Biochemist: The target is an EthD family reductase from Actinomycetes: MSKKILTVFTEPVSPEREAEFDKWYSETHVPDVTAIPGVLSVRRFKLPDAEATGAGLADGRRYLAIYELDVDDTRKLDEEMTARITDGRFSMSDALTMDPAPVTVYWDEIPLP

The starting nanobody, numbered sequentially along its chain, is: QVQLVETGGGLVQAGGSLRLSCAASGNTDNIFSMGWYRQAPGKQRELVAAIQVKDKKSYADSVQGRFTISRDNAKNAVYLQMNSLTPEDTAVYFCNAIDVEAWLGFSFGAYWGQGTQVTVSS

Backbone model:
Amino acid sequence: MSKKILTVFTEPVSPEREAEFDKWYSETHVPDVTAIPGVLSVRRFKLPDAEATGAGLADGRRYLAIYELDVDDTRKLDEEMTARITDGRFSMSDALTMDPAPVTVYWDEIPLP
Amino acid sequence: QVQLVETGGGLVQAGGSLRLSCAASGNTDNIFSMGWYRQAPGKQRELVAAIQVKDKKSYADSVQGRFTISRDNAKNAVYLQMNSLTPEDTAVYFCNAIDVEAWLGFSFGAYWGQGTQVTVSS
Repeated sequence: MSKKILTVFTEPVSPEREAEFDKWYSETHVPDVTAIPGVLSVRRFKLPDAEATGAGLADGRRYLAIYELDVDDTRKLDEEMTARITDGRFSMSDALTMDPAPVTVYWDEIPLP
Repeated sequence: QVQLVETGGGLVQAGGSLRLSCAASGNTDNIFSMGWYRQAPGKQRELVAAIQVKDKKSYADSVQGRFTISRDNAKNAVYLQMNSLTPEDTAVYFCNAIDVEAWLGFSFGAYWGQGTQVTVSS
């Protein structure tokens, strides 16, 4: 198995619902995702100032989750995520905005000496 | 591709009721949430109600207790029963659906109907 990470950039639907979004993410979503075999850990980050960052993947998304993975095939993880969302094993929040939609990216580790 | 068709809007006096309907067609297998948003003139679009798989429902505070969302899985349809309407409920109401797909990573898609006008007169 090879080490990888998954980065997920997200945004709450509004300032009024940001606390609801943050609570759901930390208390419900993270445990749901980390229960999937091969997901080792997660760290969550927030942009210190939404206007301060450049373009790229953040682009209006102030929240970042980084999942540490030990998986051979990320496609299998994608399929498991999708299945658990669509069969209701994951409780998704409507405080998460889809405008802009979340951005998900996998990264391979480059080992350092 | 998901298509959404709304019906049931119209003019009603304050205190009255309306029932909105939204039918989904196309590639509906990966839809996990359907719901209703509304947009009044000069305001941003806001979530009114959503229903997820396993009948998990949520409502905006402003409609809690007055509006009820439900669905008919056989018809791929969701309904919004709107009771005790006030002029502040006047808006264009949009049906929304959210899906998720596993293709080179997983991604979310959002689909919108064309909207139906609801007008509540005093």

Structural biologist: Every structure and binding effect here comes from a model's prediction and scoring of the interface, not from measurement.

Biochemist: What does F106M do in the binder's CDR3?

Structural biologist: Predicted affinity decreases sharply. Phe106 lies against the target's Met81 and Thr104, with a backbone hydrogen bond to the latter. With methionine, the model finds no reliable pose, so the flat ring may be helping to seat the loop. We keep the starting design.

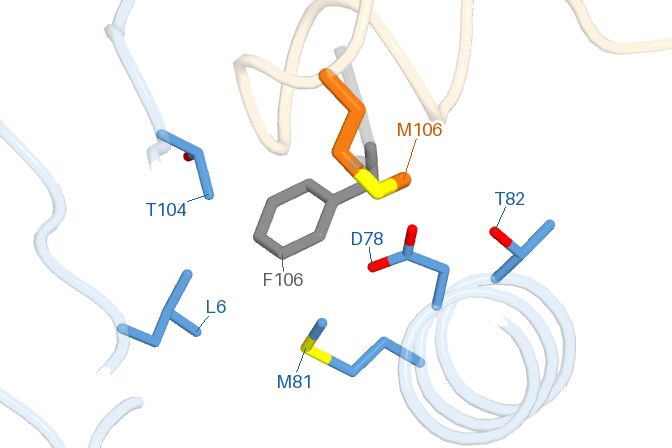
F106M near target Met81 and Thr104, with the old side chain gray, the new one orange and target residues blue. Dashes in these pictures mark polar contacts in a single prediction; the text counts only contacts that most of the models share.

Biochemist: And F106M together with A102V, also in CDR3?

Structural biologist: This variant is superior by the score and becomes the best design so far. Val102 keeps alanine's contacts with target Asp78 and Glu79 and adds Thr82 on the same helix. Met106 gives up Thr104 but lies against Met81 and Asp78, hydrogen-bonding to Asp78 through its backbone. Since F106M alone fares poorly, valine's extra bulk probably settles the loop where methionine fits.

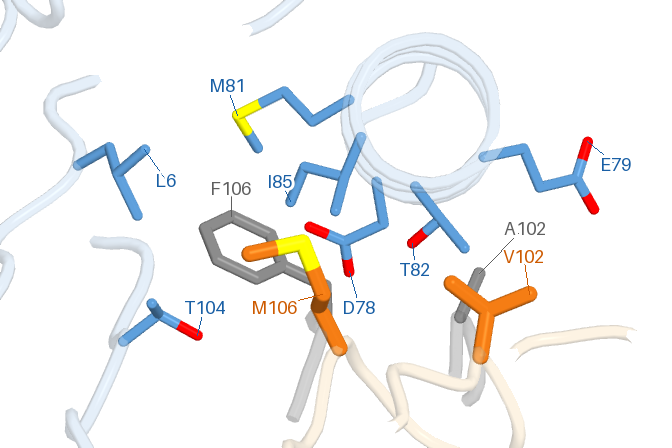
A102V and F106M beside target Asp78, Glu79, Met81 and Thr82.

Biochemist: How about A50P and V53F in CDR2?

Structural biologist: The pair is far inferior by the score. Pro50 sits closer to target Asp94 than alanine does, but Phe53 loses valine's contacts with Thr86 and Gly88. The binder shifts, and its Gln52 lets go of target Met92. Either the stiff proline or the bulky ring could be responsible, and neither is kept.

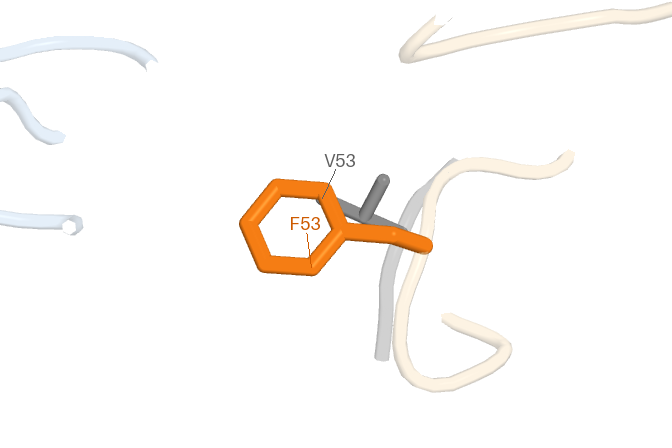
V53F, with the old binder laid onto the new pose and no target residue near enough to draw.

Biochemist: What about K56R, in the same loop?

Structural biologist: Predicted affinity increases, and we carry it forward. Lys56 hydrogen-bonds to target Ser91. Arginine rests against that serine and bonds to the backbone of Gly88 and Phe90. Its broad guanidinium group offers several hydrogen-bond donors, which probably suits this loop's exposed carbonyls.

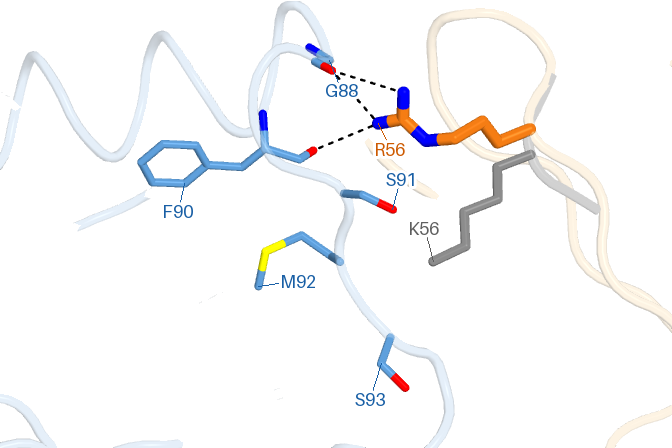
K56R beside target Gly88, Phe90 and Ser91.

Biochemist: What happens with E101P and F108D in CDR3?

Structural biologist: There is a large decrease in predicted affinity, so both are dropped. Glu101 only grazes target Thr82, but Phe108 nestles among Ile85, Met92, Met98 and Pro102. The variant has no dependable pose. Burying a charge in that greasy patch should be costly, though proline could also distort the loop.

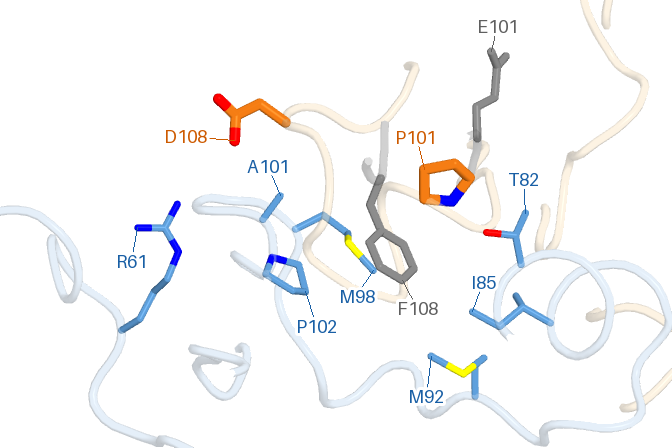
E101P and F108D laid onto the earlier pose, near target Thr82, Ile85, Met92, Met98 and Pro102.

Biochemist: And S33M in CDR1?

Structural biologist: It is superior by the score and joins the best design so far. Ser33 has no lasting contact, whereas methionine reaches target Met92, Ser93 and Asp94, apparently filling unused space. Elsewhere, binder Phe108 leaves Met92, Ala110 meets target Met98, and Trp103 gains a backbone hydrogen bond to target Arg75.

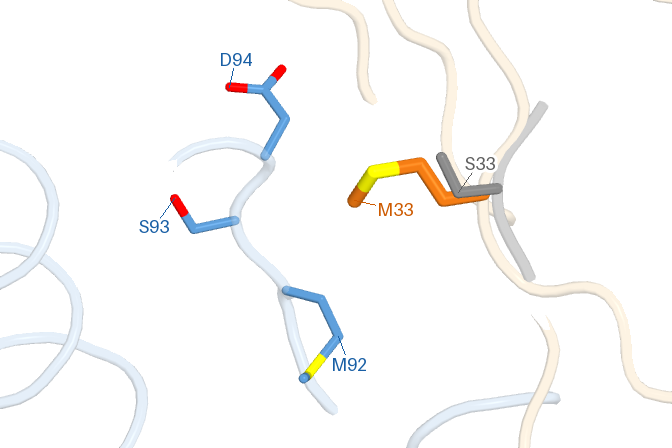
S33M beside target Met92, Ser93 and Asp94.

Biochemist: What comes of V102A with F108Y?

Structural biologist: Predicted affinity decreases greatly, and the pose changes. Ala102 leaves valine's place on the target helix, while Tyr108 touches Ala101 instead of Ile85, Met98 and Pro102. Pairing Ala102 with Met106 again may be the trouble, or tyrosine's hydroxyl may fit the nonpolar patch badly. We keep neither.

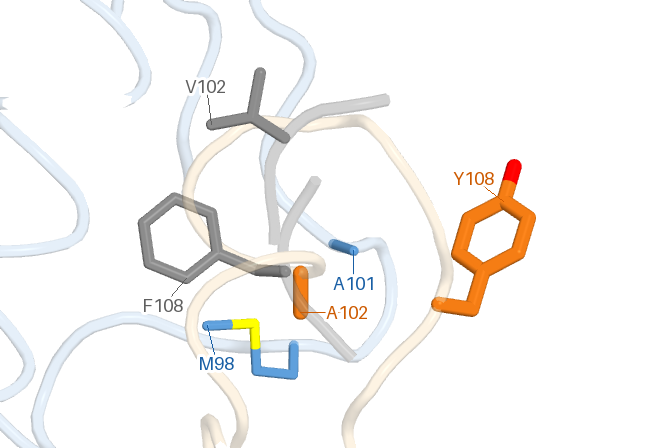
V102A and F108Y near target Met98 and Ala101, with the old binder laid onto the new pose.

Biochemist: How does V53P fare with M106R?

Structural biologist: By the score, that variant is much inferior and is set aside. Pro53 retains valine's contacts with target Thr86 and Gly88. Arg106 forms a salt bridge with Asp78 but loses Met81, and binder Val102 slips off Asp78 and Glu79. The charge pair may not repay the lost packing, though the two mutations aren't separated here.

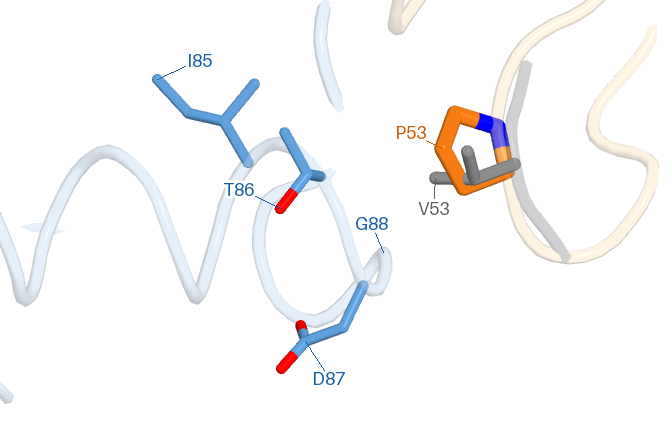
V53P beside target Thr86 and Gly88, in the variant with M106R.

Biochemist: And V53P with I98K, in CDR3?

Structural biologist: Here predicted affinity increases, and both mutations go forward. Pro53 trades target Thr86 for Asp87 and keeps Gly88, while binder Phe32 picks up Thr86. Binder Lys98 touches target Met98 just as isoleucine does, presumably through its hydrocarbon stem. Neither mutation can take sole credit, but proline is evidently tolerated, which casts suspicion on Arg106 in the previous variant.

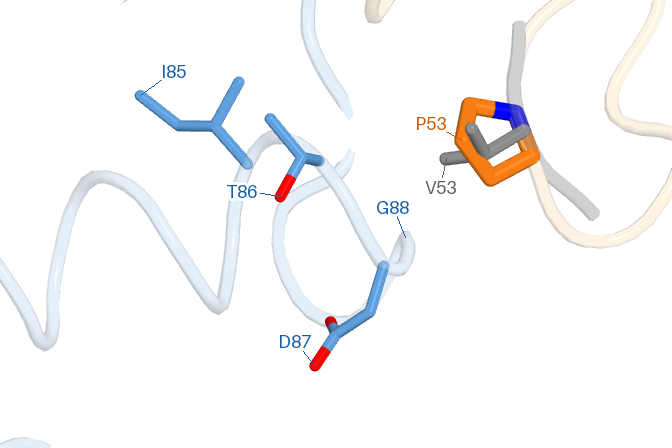
V53P beside target Asp87 and Gly88, in the variant with I98K.

Biochemist: What about F108L and A110S in CDR3?

Structural biologist: The variant is inferior by the score, so we leave it. Ser110 touches target Met98 as alanine does. Leu108 holds Met98 and Pro102 but misses Ile85, suggesting that it is too small to span the patch. Binder Phe32 also loses Thr86, and Val102 loses Asp78.

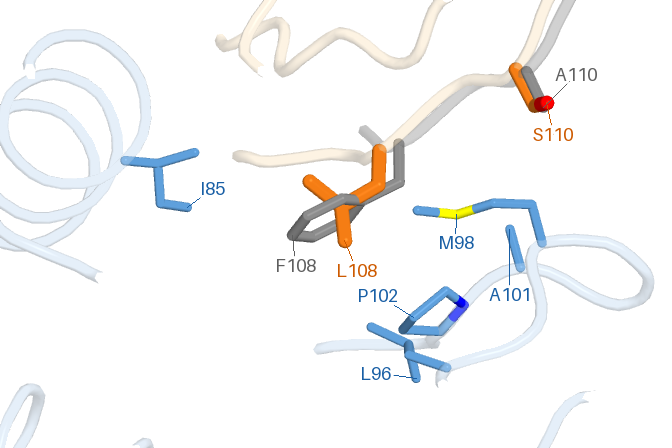
F108L and A110S near target Ile85, Met98 and Pro102.

Biochemist: What does Q52R do in CDR2?

Structural biologist: Predicted affinity decreases, and glutamine stays. Arginine keeps the hydrogen bond to target Met92's backbone and adds a salt bridge with Asp94. However, it no longer fits snugly against Met92, and binder Arg56 loses contact with Ser91. Close fit seems to be worth more here than the added charge pair.

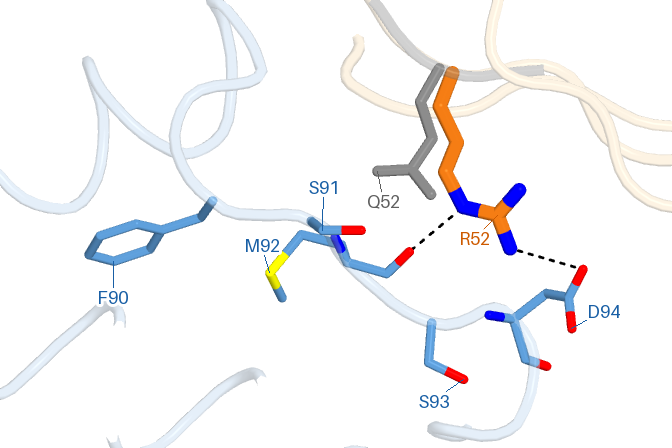
Q52R beside target Ser91, Met92 and Asp94.

Biochemist: And K54R, nearby?

Structural biologist: The score is essentially unchanged, so lysine stays. Lys54 touches target Gly88. Arginine does too, and hydrogen-bonds to Asp87's backbone, but it also meets the positively charged Arg89. Repulsion may cancel the gain.

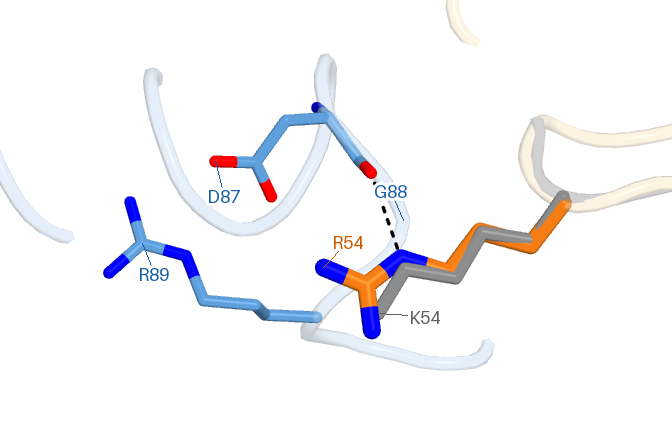
K54R beside target Asp87, Gly88 and Arg89.

Biochemist: Suppose K54R comes with D29S in CDR1?

Structural biologist: Predicted affinity again holds level, and neither is adopted. Arg54 makes the same contacts as before. Binder position 29 has no steady contact as aspartate or serine, which fits its lack of effect.

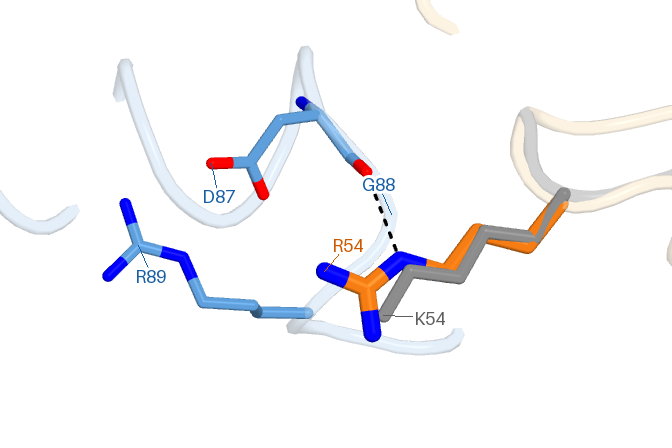
K54R near target Asp87, Gly88 and Arg89, in the variant with D29S.

Biochemist: How about F32V in CDR1?

Structural biologist: It is far inferior by the score and is discarded. Phe32 bridges Ile85 and Thr86 on the target's helix and Met92 on its loop. With valine, the model cannot place the binder with confidence. Valine is hydrophobic too, but probably too short to cover that gap.

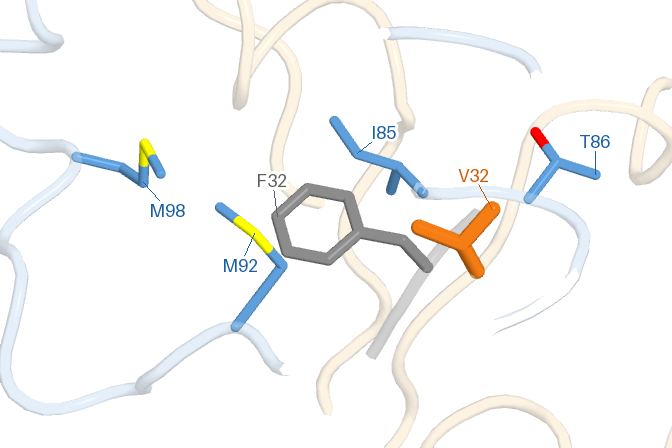
F32V beside target Ile85, Thr86 and Met92.

Biochemist: What if M33S and P53V restore those starting residues?

Structural biologist: Predicted affinity decreases, so Met33 and Pro53 remain. Serine gives up methionine's contacts with target Met92, Ser93 and Asp94. Val53 moves from Asp87 back to Thr86, which binder Phe32 loses. This agrees with the earlier gain from S33M alone, though valine's share is unclear.

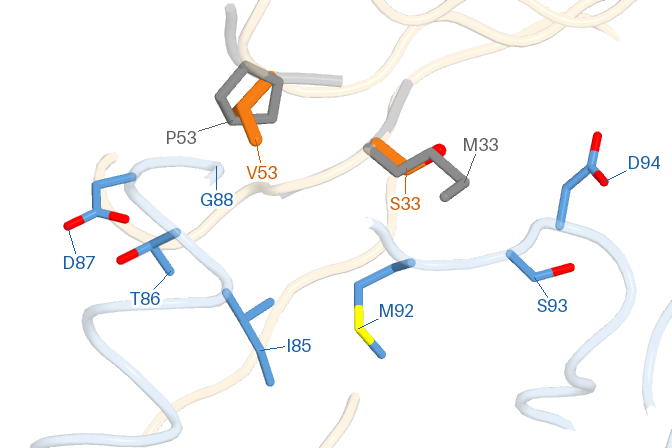
M33S and P53V near target Thr86, Asp87, Gly88, Met92, Ser93 and Asp94.

Biochemist: And A110S by itself?

Structural biologist: It is about equal by the score, and we keep alanine. Both small side chains touch target Met98. That points to leucine as the likely cause of the decrease when F108L and A110S come together.

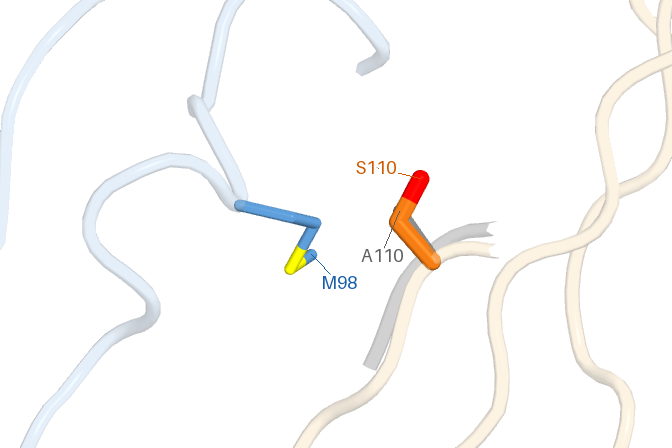
A110S beside target Met98.

Biochemist: What about S58G in CDR2 with F108A?

Structural biologist: Predicted affinity decreases steeply, and neither is kept. Glycine loses Ser58's hydrogen bond to target Asp94. Ala108 merely brushes Met98, abandoning Ile85 and Pro102. The binder shifts, with its Trp103 moving onto Ile85 and Met92. Both losses plausibly contribute.

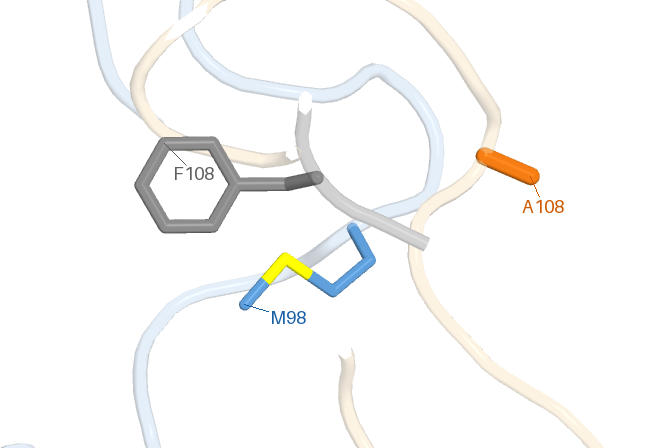
F108A near target Met98, with the old binder laid onto the new pose.

Biochemist: Which design is best overall?

Structural biologist: The one carrying S33M, V53P, K56R, I98K, A102V and F106M. It is far superior to the start by the score, with a confidently predicted interface: QVQLVETGGGLVQAGGSLRLSCAASGNTDNIFMMGWYRQAPGKQRELVAAIQPKDRKSYADSVQGRFTISRDNAKNAVYLQMNSLTPEDTAVYFCNAKDVEVWLGMSFGAYWGQGTQVTVSS

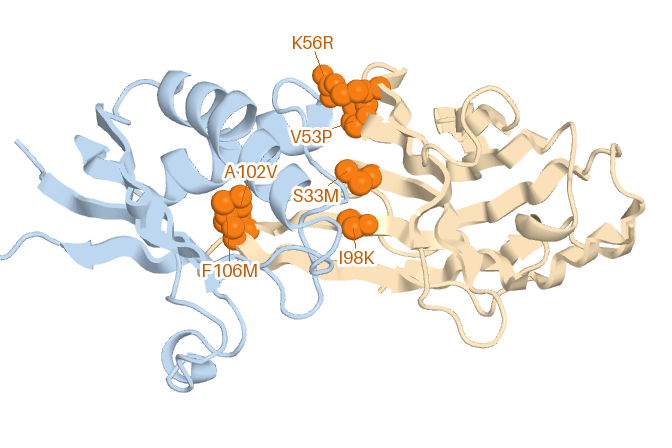
The final complex, with the target pale blue, the binder pale orange and side chains that differ from the start as orange spheres.

Biochemist: So what does this target want from a binder?

Structural biologist: The predictions favor nonpolar cover for its helix and the adjoining loop. Binder Phe32 spans target Ile85, Thr86 and Met92, while Phe108 spans Ile85, Met98 and Pro102. Every variant replacing either ring scores lower, although those at 108 all carry a second mutation. Met33 supplies a long, flexible side chain along Met92 to Asp94. Val102 and Met106 fit the helix between Asp78 and Thr82 as a pair.

Along the target loop, the predictions favor hydrogen-bond donors: binder Gln52 and Arg56 for its backbone, and probably Ser58 for Asp94. Pro53 and Lys98 are favored together, while binder positions 29, 54 and 110 tolerate the swaps tried. The changes to avoid are shrinking the phenylalanines, pairing Met106 with Ala102, and giving up close packing for a salt bridge, as arginine does at 52 and 106.